The surface that this binder covers on a Eubacteriales flavodoxin is built from several helices, a short stretch of strand and the neighboring loops. It combines aromatic side chains and glycine-containing turns with a scattering of lysines and arginines. The binder is a miniprotein of 77 residues.

Target sequence: MRYAVLYSSGTGNTEQVARSIYAALPAGEARLEAVGPDTAAPVEEVLFLGFWTDKGVCPPDMQDLFAKLSGKQVVLFGTAGFGGSQAYFDAILQRTAALLPAGNTVLGGWMCQGKMPAAVRTRYEAMAAQNPGDSKAASFLANFDHALSHPDQADLAAAAAFASEMAAKVEG

Starting binder: QEELYDLLNVVFESTSGSEVDKVIIKIEEKDGKKIAVLIAYDKNGKIIDTAELPYTKENQFGILELALDIVDGKAYQ

The predicted pose of the binder on its target:
């Protein structure tokens, strides 16, 4: 296989994106694998690596996979419940790319929002109650409500277009 | 148009029992530009992570998002 799509997903948001990316790659040239504790170093030279966001970076199982990589062309993709600002996504991608060992090349990165657990809204409501009149809590509530339907069809189409763009870079 | 948030010394405390106990936002100036510096502390007061974003109206919500993610990221998945 020329491509491997490997992803870490907790609640299914990242898996949906990974499947859209996989479907957009040339038929018969890609494989799809969920990352687990025993995930072997991939043999493919071009890797699409997908993550959910934990503490401003990819989660530990994806970090463990990163440590096994050498000489790869890497495309990063991710999901986060936050996403009211492109600066947030850019920070996550940059911090995650910095964890990749020397000798690997990052071709690009892309992220979208994903649905957050209901408990998050409760936390934002508590923040609003503690600081009445504070517009920050209202912004977090609006962001939570926006994320409820994500990843949506537009996100999945954008992920597919991103994957095709990255494949064209490799093949051209 | 939203006014620039006053982020100096804003604190987010962990609710998830993670290794990160709290994140504090500081404002620094570098080359005439203001930078938000997010500083993560463990329960013993040791710095265990830092992040920076330009402190601007465009970035101000992203700064808050990153601080919450660093302090309790899994809770927001």
């Amino acid at each position: 296989m020329r491509y491997a799509v490997l992803y870490s997903s907790g609640t299914g948001n990242t898996e949906q994106v990974a499947r859209s990316i996989y479907a957009a790659l040339p038929a018969g040239e890609a494989r799809l694998e969920a990352v687990g504790p025993d995930t072997a170093a991939p043999v493919e030279e071009v890797l699409f690596l997908g993550f959910w966001t934990d503490k401003g970076v990819c989660p530990p199982d994806m970090q463990d996979l990163f440590a096994k990589l050498s000489g790869k062309q890497v495309v990063l993709f991710g999901t986060a419940g936050f996403g009211g600002s492109q600066a947030y996504f850019d920070a996550i991608l940059q911090r995650t790319a910095a964890l990749l060992p020397a000798g690997n090349t990052v071709l690009g990165g892309w992220m979208c929002q994903g649905k957050m657990p209901a408990a998050v809204r409760t936390r934002y409501e508590a923040m609003a109650a503690q600081n009445p009149g504070d517009s920050k809590a209202a912004s977090f509530l609006a962001n939570f409500d926006h994320a409820l339907s994500h990843p949506d069809q537009a996100d999945l189409a954008a992920a597919a277009a991103f994957a095709s763009e990255m494949a064209a870079k490799v093949e051209g | 148009q939203e006014e620039l948030y006053d982020l100096l010394n804003v604190v987010f405390e962990s609710t998830s029992g993670s290794e990160v106990d709290k994140v504090i936002i500081k404002i620094e100036e570098k080359d005439g530009k203001k930078i938000a510096v997010l500083i993560a502390y463990d329960k013993n007061g040791k710095i265990i992570d830092t992040a920076e974003l330009p402190y601007t109206k465009e970035n101000q919500f992203g700064i808050l998002e990153l601080a919450l993610d660093i302090v309790d990221g899994k809770a927001y998945q």

All structures and binding effects here come from computation, not measurement.

At the start, the binder's helix lays Phe61, Leu64, Glu65, Leu66 and Leu68 across a patch formed by target Phe82, Tyr88 and Phe140. Binder Asp69 meets the target's Lys55–Gly56 loop, and the binder's fourth strand runs past target Arg95. Each step makes one substitution in the baseline, the best design so far.

## Step 1: position 53

Problem: Does changing leucine 53 to phenylalanine improve predicted binding?

Solution: No, it is a predicted regression. On the fourth strand, leucine only grazes target Ala87 and Ala91. Phenylalanine rests against Ala91, but the binder shifts and loses hydrogen bonds to target Ser139 and Lys55. The ring may need more room than the original placement allows.

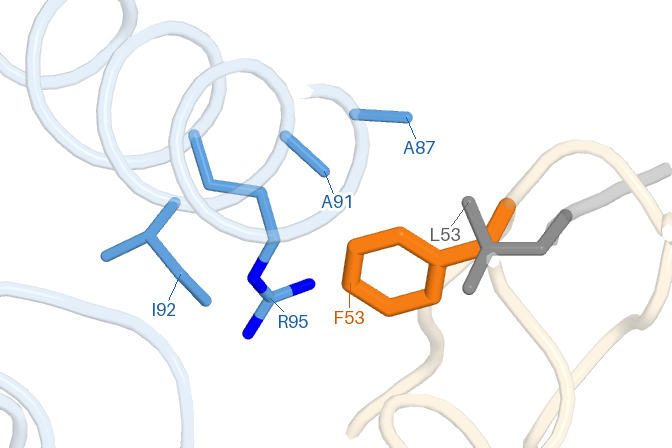
Leucine 53 (gray) to phenylalanine (orange), with target Ala87, Ala91 and Arg95 in blue. Only one of the repeated predictions is pictured each time, with dashes for its possible hydrogen bonds; the description keeps to bonds found in a majority of the models.

## Step 2: position 64

Problem: Is the leucine 64 to arginine variant predicted to be the better binder?

Solution: No, it is predicted to be comparable. This helix position gives up packing against target Lys136 and Phe140 and gains a hydrogen bond to target Ser139, while binder Tyr5 loses its own bond to that serine. Gains and losses plausibly cancel.

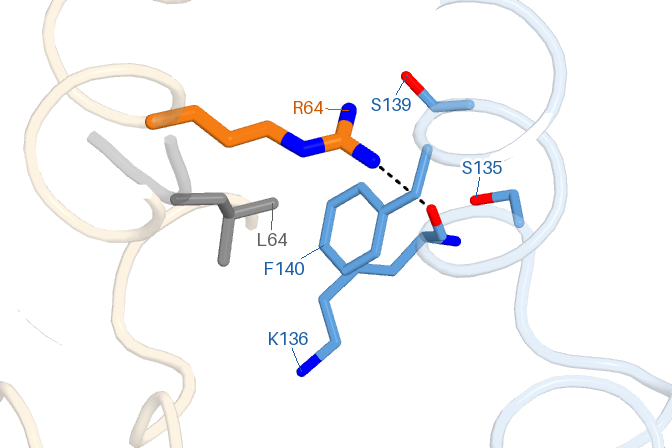
Leucine 64 to arginine, with target Lys136, Ser139 and Phe140.

## Step 3: position 69

Problem: Does aspartate 69 to glycine sacrifice binding strength?

Solution: No, computed strength is preserved. From the helix, aspartate hydrogen-bonds to target Tyr88 and the backbone of Lys55 and Gly56, whereas glycine hardly reaches Lys55. Those bonds may only just repay the cost of stripping water from a carboxylate, or new contacts elsewhere may compensate.

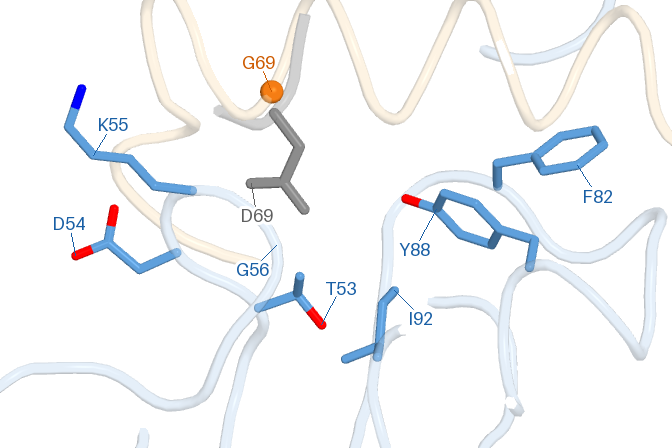
Aspartate 69 to glycine, with target Lys55, Gly56 and Tyr88.

## Step 4: position 64

Problem: Is the leucine 64 to lysine variant a stronger binder than the baseline, or a weaker one?

Solution: Neither; modelled binding is equivalent. Lysine keeps no lasting hold on the target, though binder Ala51 and Leu53 gain packing elsewhere. As with arginine, leucine's contacts with target Lys136 and Phe140 appear dispensable.

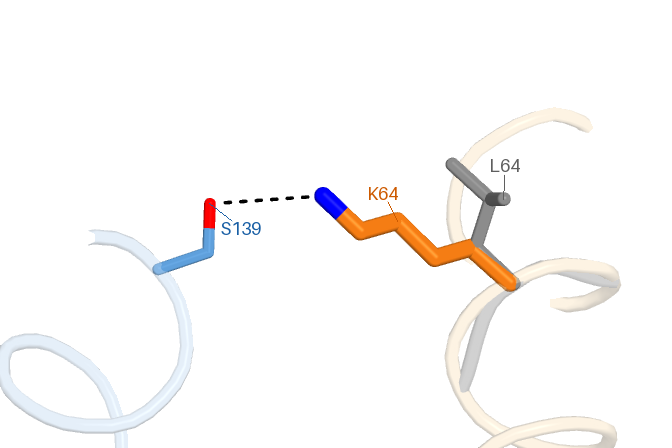
Leucine 64 to lysine near target Ser139, with the old binder overlaid on the new pose.

## Step 5: position 53

Problem: What does leucine 53 to tryptophan do to affinity?

Solution: It lowers predicted affinity. Tryptophan reaches far beyond leucine, touching target Gly56, Tyr88, Ala91, Ile92 and Arg95. But the binder moves, and its Asp49 and Thr50 lose their salt bridge and hydrogen bond to Arg95. Both aromatic replacements suggest that bulk here displaces the interface.

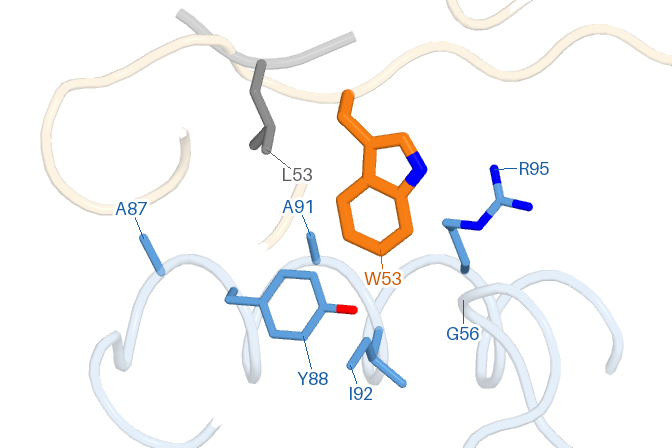
Leucine 53 to tryptophan, with target Tyr88, Ala91, Ile92 and Arg95.

## Step 6: position 69

Problem: Does aspartate 69 to tryptophan represent an improvement in binding?

Solution: No, the prediction is a large regression. The variant cannot be placed reliably on the target, so its contacts are unknown. A likely reason is that the large indole cannot fit where aspartate nestles against the target's Lys55–Gly56 loop.

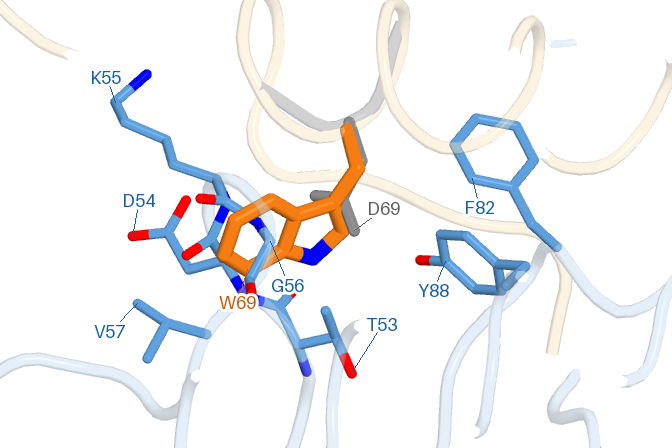
Aspartate 69 to tryptophan, overlaid on the earlier pose, with target Lys55, Gly56, Phe82 and Tyr88.

## Step 7: position 69

Problem: Is the aspartate 69 to glutamate variant expected to bind better?

Solution: No, it is expected to bind worse. Glutamate keeps the charge and still bonds to the backbone of target Lys55 and Gly56, but loses Tyr88. Binder Lys74 also loses its bond to target Asp54. Since glycine is tolerated, extra length seems a likelier cause than the missing Tyr88 bond.

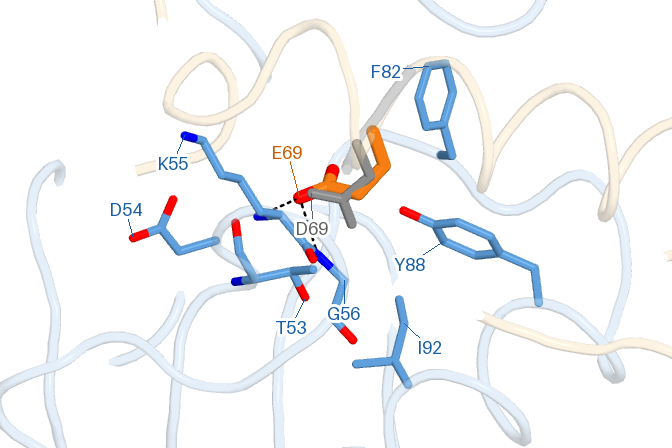
Aspartate 69 to glutamate, with target Thr53, Lys55, Gly56 and Tyr88.

## Step 8: position 65

Problem: Does glutamate 65 to isoleucine give up binding strength?

Solution: No, predicted strength improves, and this variant becomes the baseline. Glutamate lies against target Phe82 and Tyr88 and hydrogen-bonds to the backbone of Gly83 and Gly84. Isoleucine forfeits those bonds but touches both rings and target Phe140 too. A branched hydrocarbon on the helix probably suits this aromatic patch better than a partly buried charge.

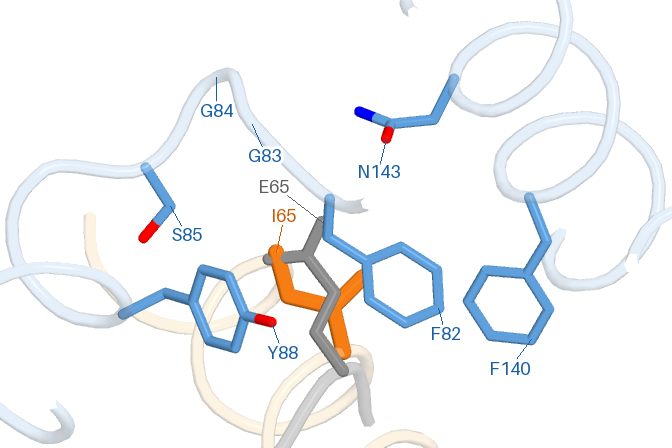
Glutamate 65 to isoleucine, with target Phe82, Tyr88 and Phe140.

## Step 9: position 61

Problem: Does phenylalanine 61 to leucine make a stronger binder or a weaker one?

Solution: A stronger one, by prediction, so Leu61 joins Ile65 in the baseline. Leucine keeps the contacts with target Ser139 and Phe140 and exchanges Asn143 for Phe82. Farther along the helix, binder Leu68 gains target Met127. The smaller side chain may let the helix settle more comfortably.

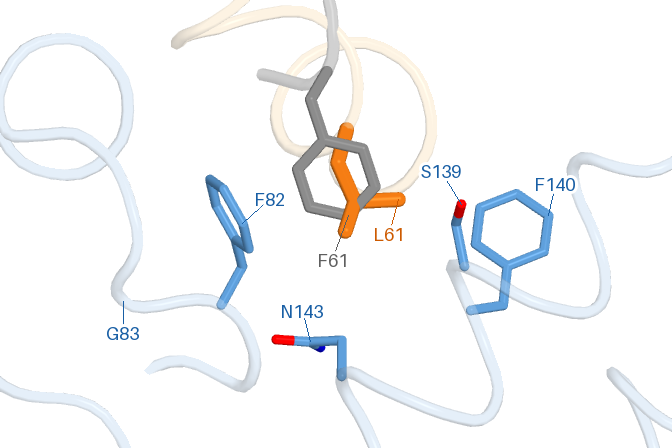
Phenylalanine 61 to leucine, with target Phe82, Ser139, Phe140 and Asn143.

## Step 10: position 5

Problem: How does tyrosine 5 to tryptophan affect affinity?

Solution: Computed affinity is essentially unchanged. Either ring in this binder loop leans on target Lys136, and tryptophan replaces the hydrogen bond to target Ser139 with packing. That bond again looks replaceable.

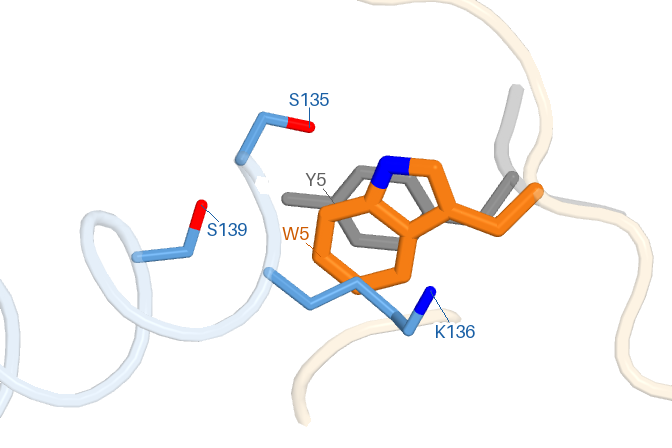
Tyrosine 5 to tryptophan, with target Lys136 and Ser139.

## Step 11: position 15

Problem: Is threonine 15 to glutamate an improvement?

Solution: No, predicted binding is neither better nor worse. The loop threonine only brushes target Arg123, while glutamate forms a salt bridge with it. However, binder Asp72 stops packing against that arginine, and ion pairs open to water often add little.

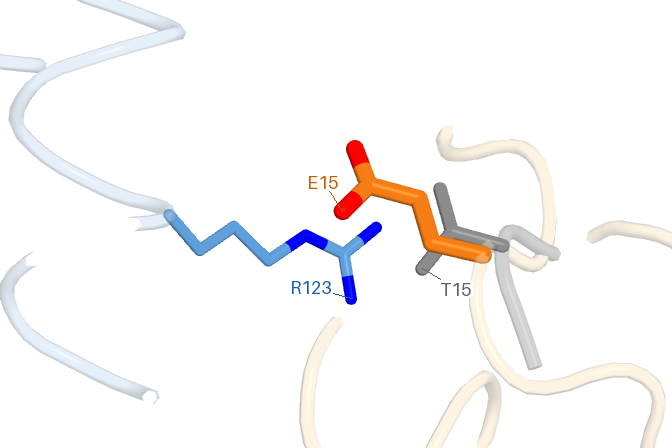
Threonine 15 to glutamate, with target Arg123.

## Step 12: position 70

Problem: Is the isoleucine 70 to glutamate variant predicted to bind better?

Solution: No, it is predicted to be far worse. Isoleucine, on the helix, scarcely meets target Lys55 and Arg95; glutamate lies against the first and forms a salt bridge with the second. Meanwhile binder Ile65 loses target Tyr88, and binder Leu53 loses target Ala87. Isoleucine may support the surrounding packing in a way a charge cannot.

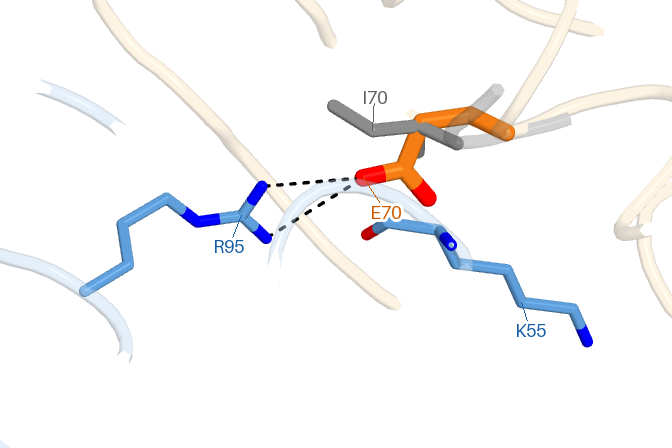
Isoleucine 70 to glutamate, with target Lys55 and Arg95.

## Step 13: position 69

Problem: With Leu61 and Ile65 now in the binder, does aspartate 69 to glutamate sacrifice strength?

Solution: Yes, modelled strength falls. Glutamate escapes the nearby negative charge of target Asp54 and bonds to Tyr88, but abandons the backbone of Lys55 and Gly56. Its contacts differ from those in step 7, yet the longer side chain again seems a poor fit.

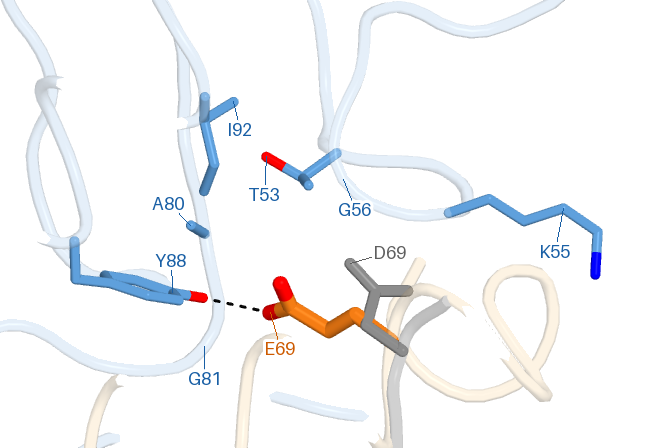
Aspartate 69 to glutamate, with target Lys55, Gly56, Tyr88 and Ile92.

## Step 14: position 18

Problem: Which better describes the serine 18 to tyrosine variant, stronger or weaker than the baseline?

Solution: Neither; it is predicted to bind equivalently. Serine hydrogen-bonds to target Lys55 from a loop, and tyrosine finds no stable partner on the target. That bond to a flexible lysine apparently contributes little.

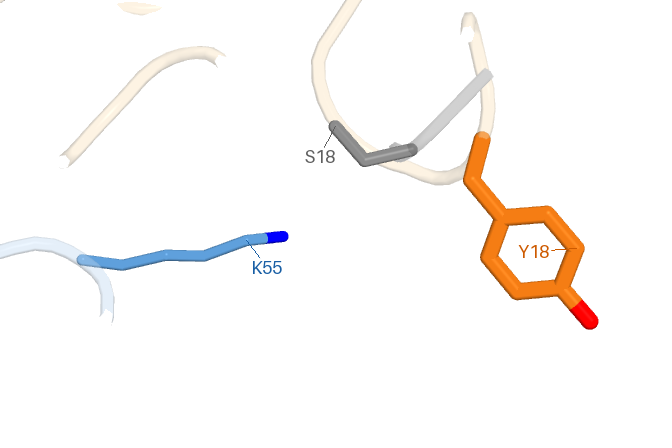
Serine 18 to tyrosine, with target Lys55.

## Step 15: position 58

Problem: What does glutamate 58 to threonine do to affinity?

Solution: It leaves expected affinity about the same. Early in the binder's helix, both residues merely skim target Gly84 and Ser85, so there is probably little to gain or lose.

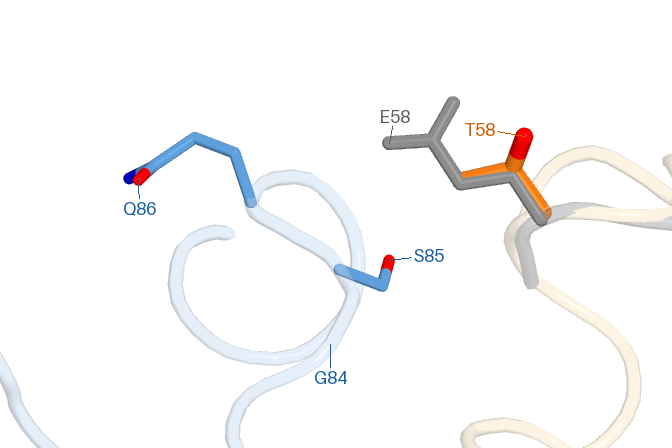
Glutamate 58 to threonine, with target Gly84, Ser85 and Gln86.

## Step 16: position 61

Problem: Does leucine 61 to valine improve binding?

Solution: No, computed binding is similar, and leucine stays. Valine holds target Phe82 and Ser139 but lets go of Phe140, while binder Tyr76 gains contacts with target Arg123 and Tyr124. Either aliphatic side chain seems adequate here.

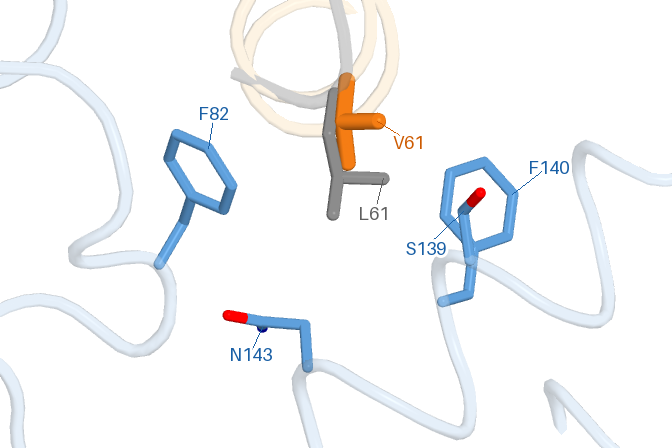
Leucine 61 to valine, with target Phe82, Ser139 and Phe140.

## Step 17: position 51

Problem: Is the alanine 51 to leucine variant predicted to be the better binder?

Solution: No, it is predicted to be much worse. Both residues touch target Arg95 from the fourth strand, but with leucine, binder Phe12, Ser18 and Leu53 lose contacts. Crowding is plausible, though the contacts do not explain the size of the drop.

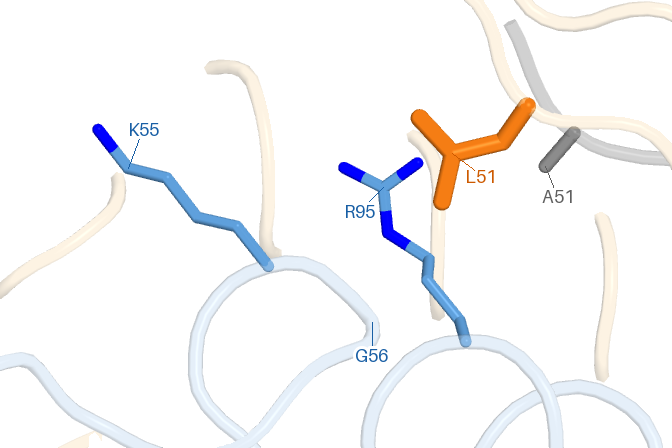
Alanine 51 to leucine, with target Lys55, Gly56 and Arg95.

## Step 18: position 51

Problem: Does alanine 51 to tyrosine cost binding strength?

Solution: Yes, predicted strength declines. Tyrosine keeps target Arg95 and adds hydrogen bonds to the backbone of Gly56 and Ala91. Yet binder Leu53 parts from target Ala87, and binder Ile65 from target Tyr88. As with leucine, a larger residue seems to disturb packing elsewhere.

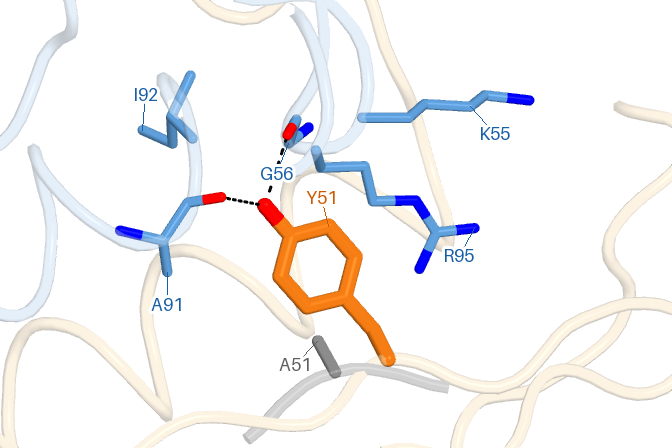
Alanine 51 to tyrosine, with target Gly56, Ala91 and Arg95.

## What this target wants

The best design combines glutamate 65 to isoleucine with phenylalanine 61 to leucine. It is predicted to bind far better than the start, and its interface is modelled with confidence.

Final binder: QEELYDLLNVVFESTSGSEVDKVIIKIEEKDGKKIAVLIAYDKNGKIIDTAELPYTKENQLGILILALDIVDGKAYQ

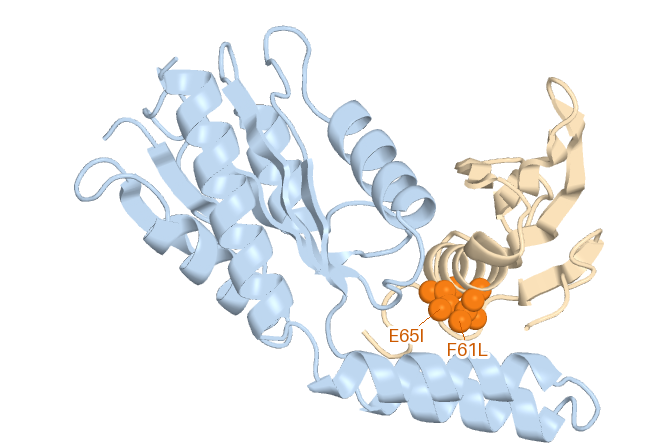
The final complex, with the target pale blue, the binder pale orange, and the substituted Leu61 and Ile65 side chains as orange spheres.

The predictions favor a helix that presents medium-sized aliphatic side chains to target Phe82, Tyr88 and Phe140: isoleucine at binder position 65 and leucine or valine at 61. Binder Leu66 and Leu68 extend this face, while Asp49 and Asp72 pair with target Arg95 and Arg123, although no step tests these residues.

Near the target's Lys55–Gly56 loop and the helix bearing Arg95, the predictions favor keeping the binder compact, with alanine at 51, leucine at 53, aspartate or glycine at 69 and isoleucine at 70. Binder positions 5, 15, 18, 58 and 64 accept the substitutions tried without benefit. The changes to avoid are added bulk at 51, 53 or 69 and glutamate at 70, which lower predicted binding even when they bring a new hydrogen bond or salt bridge.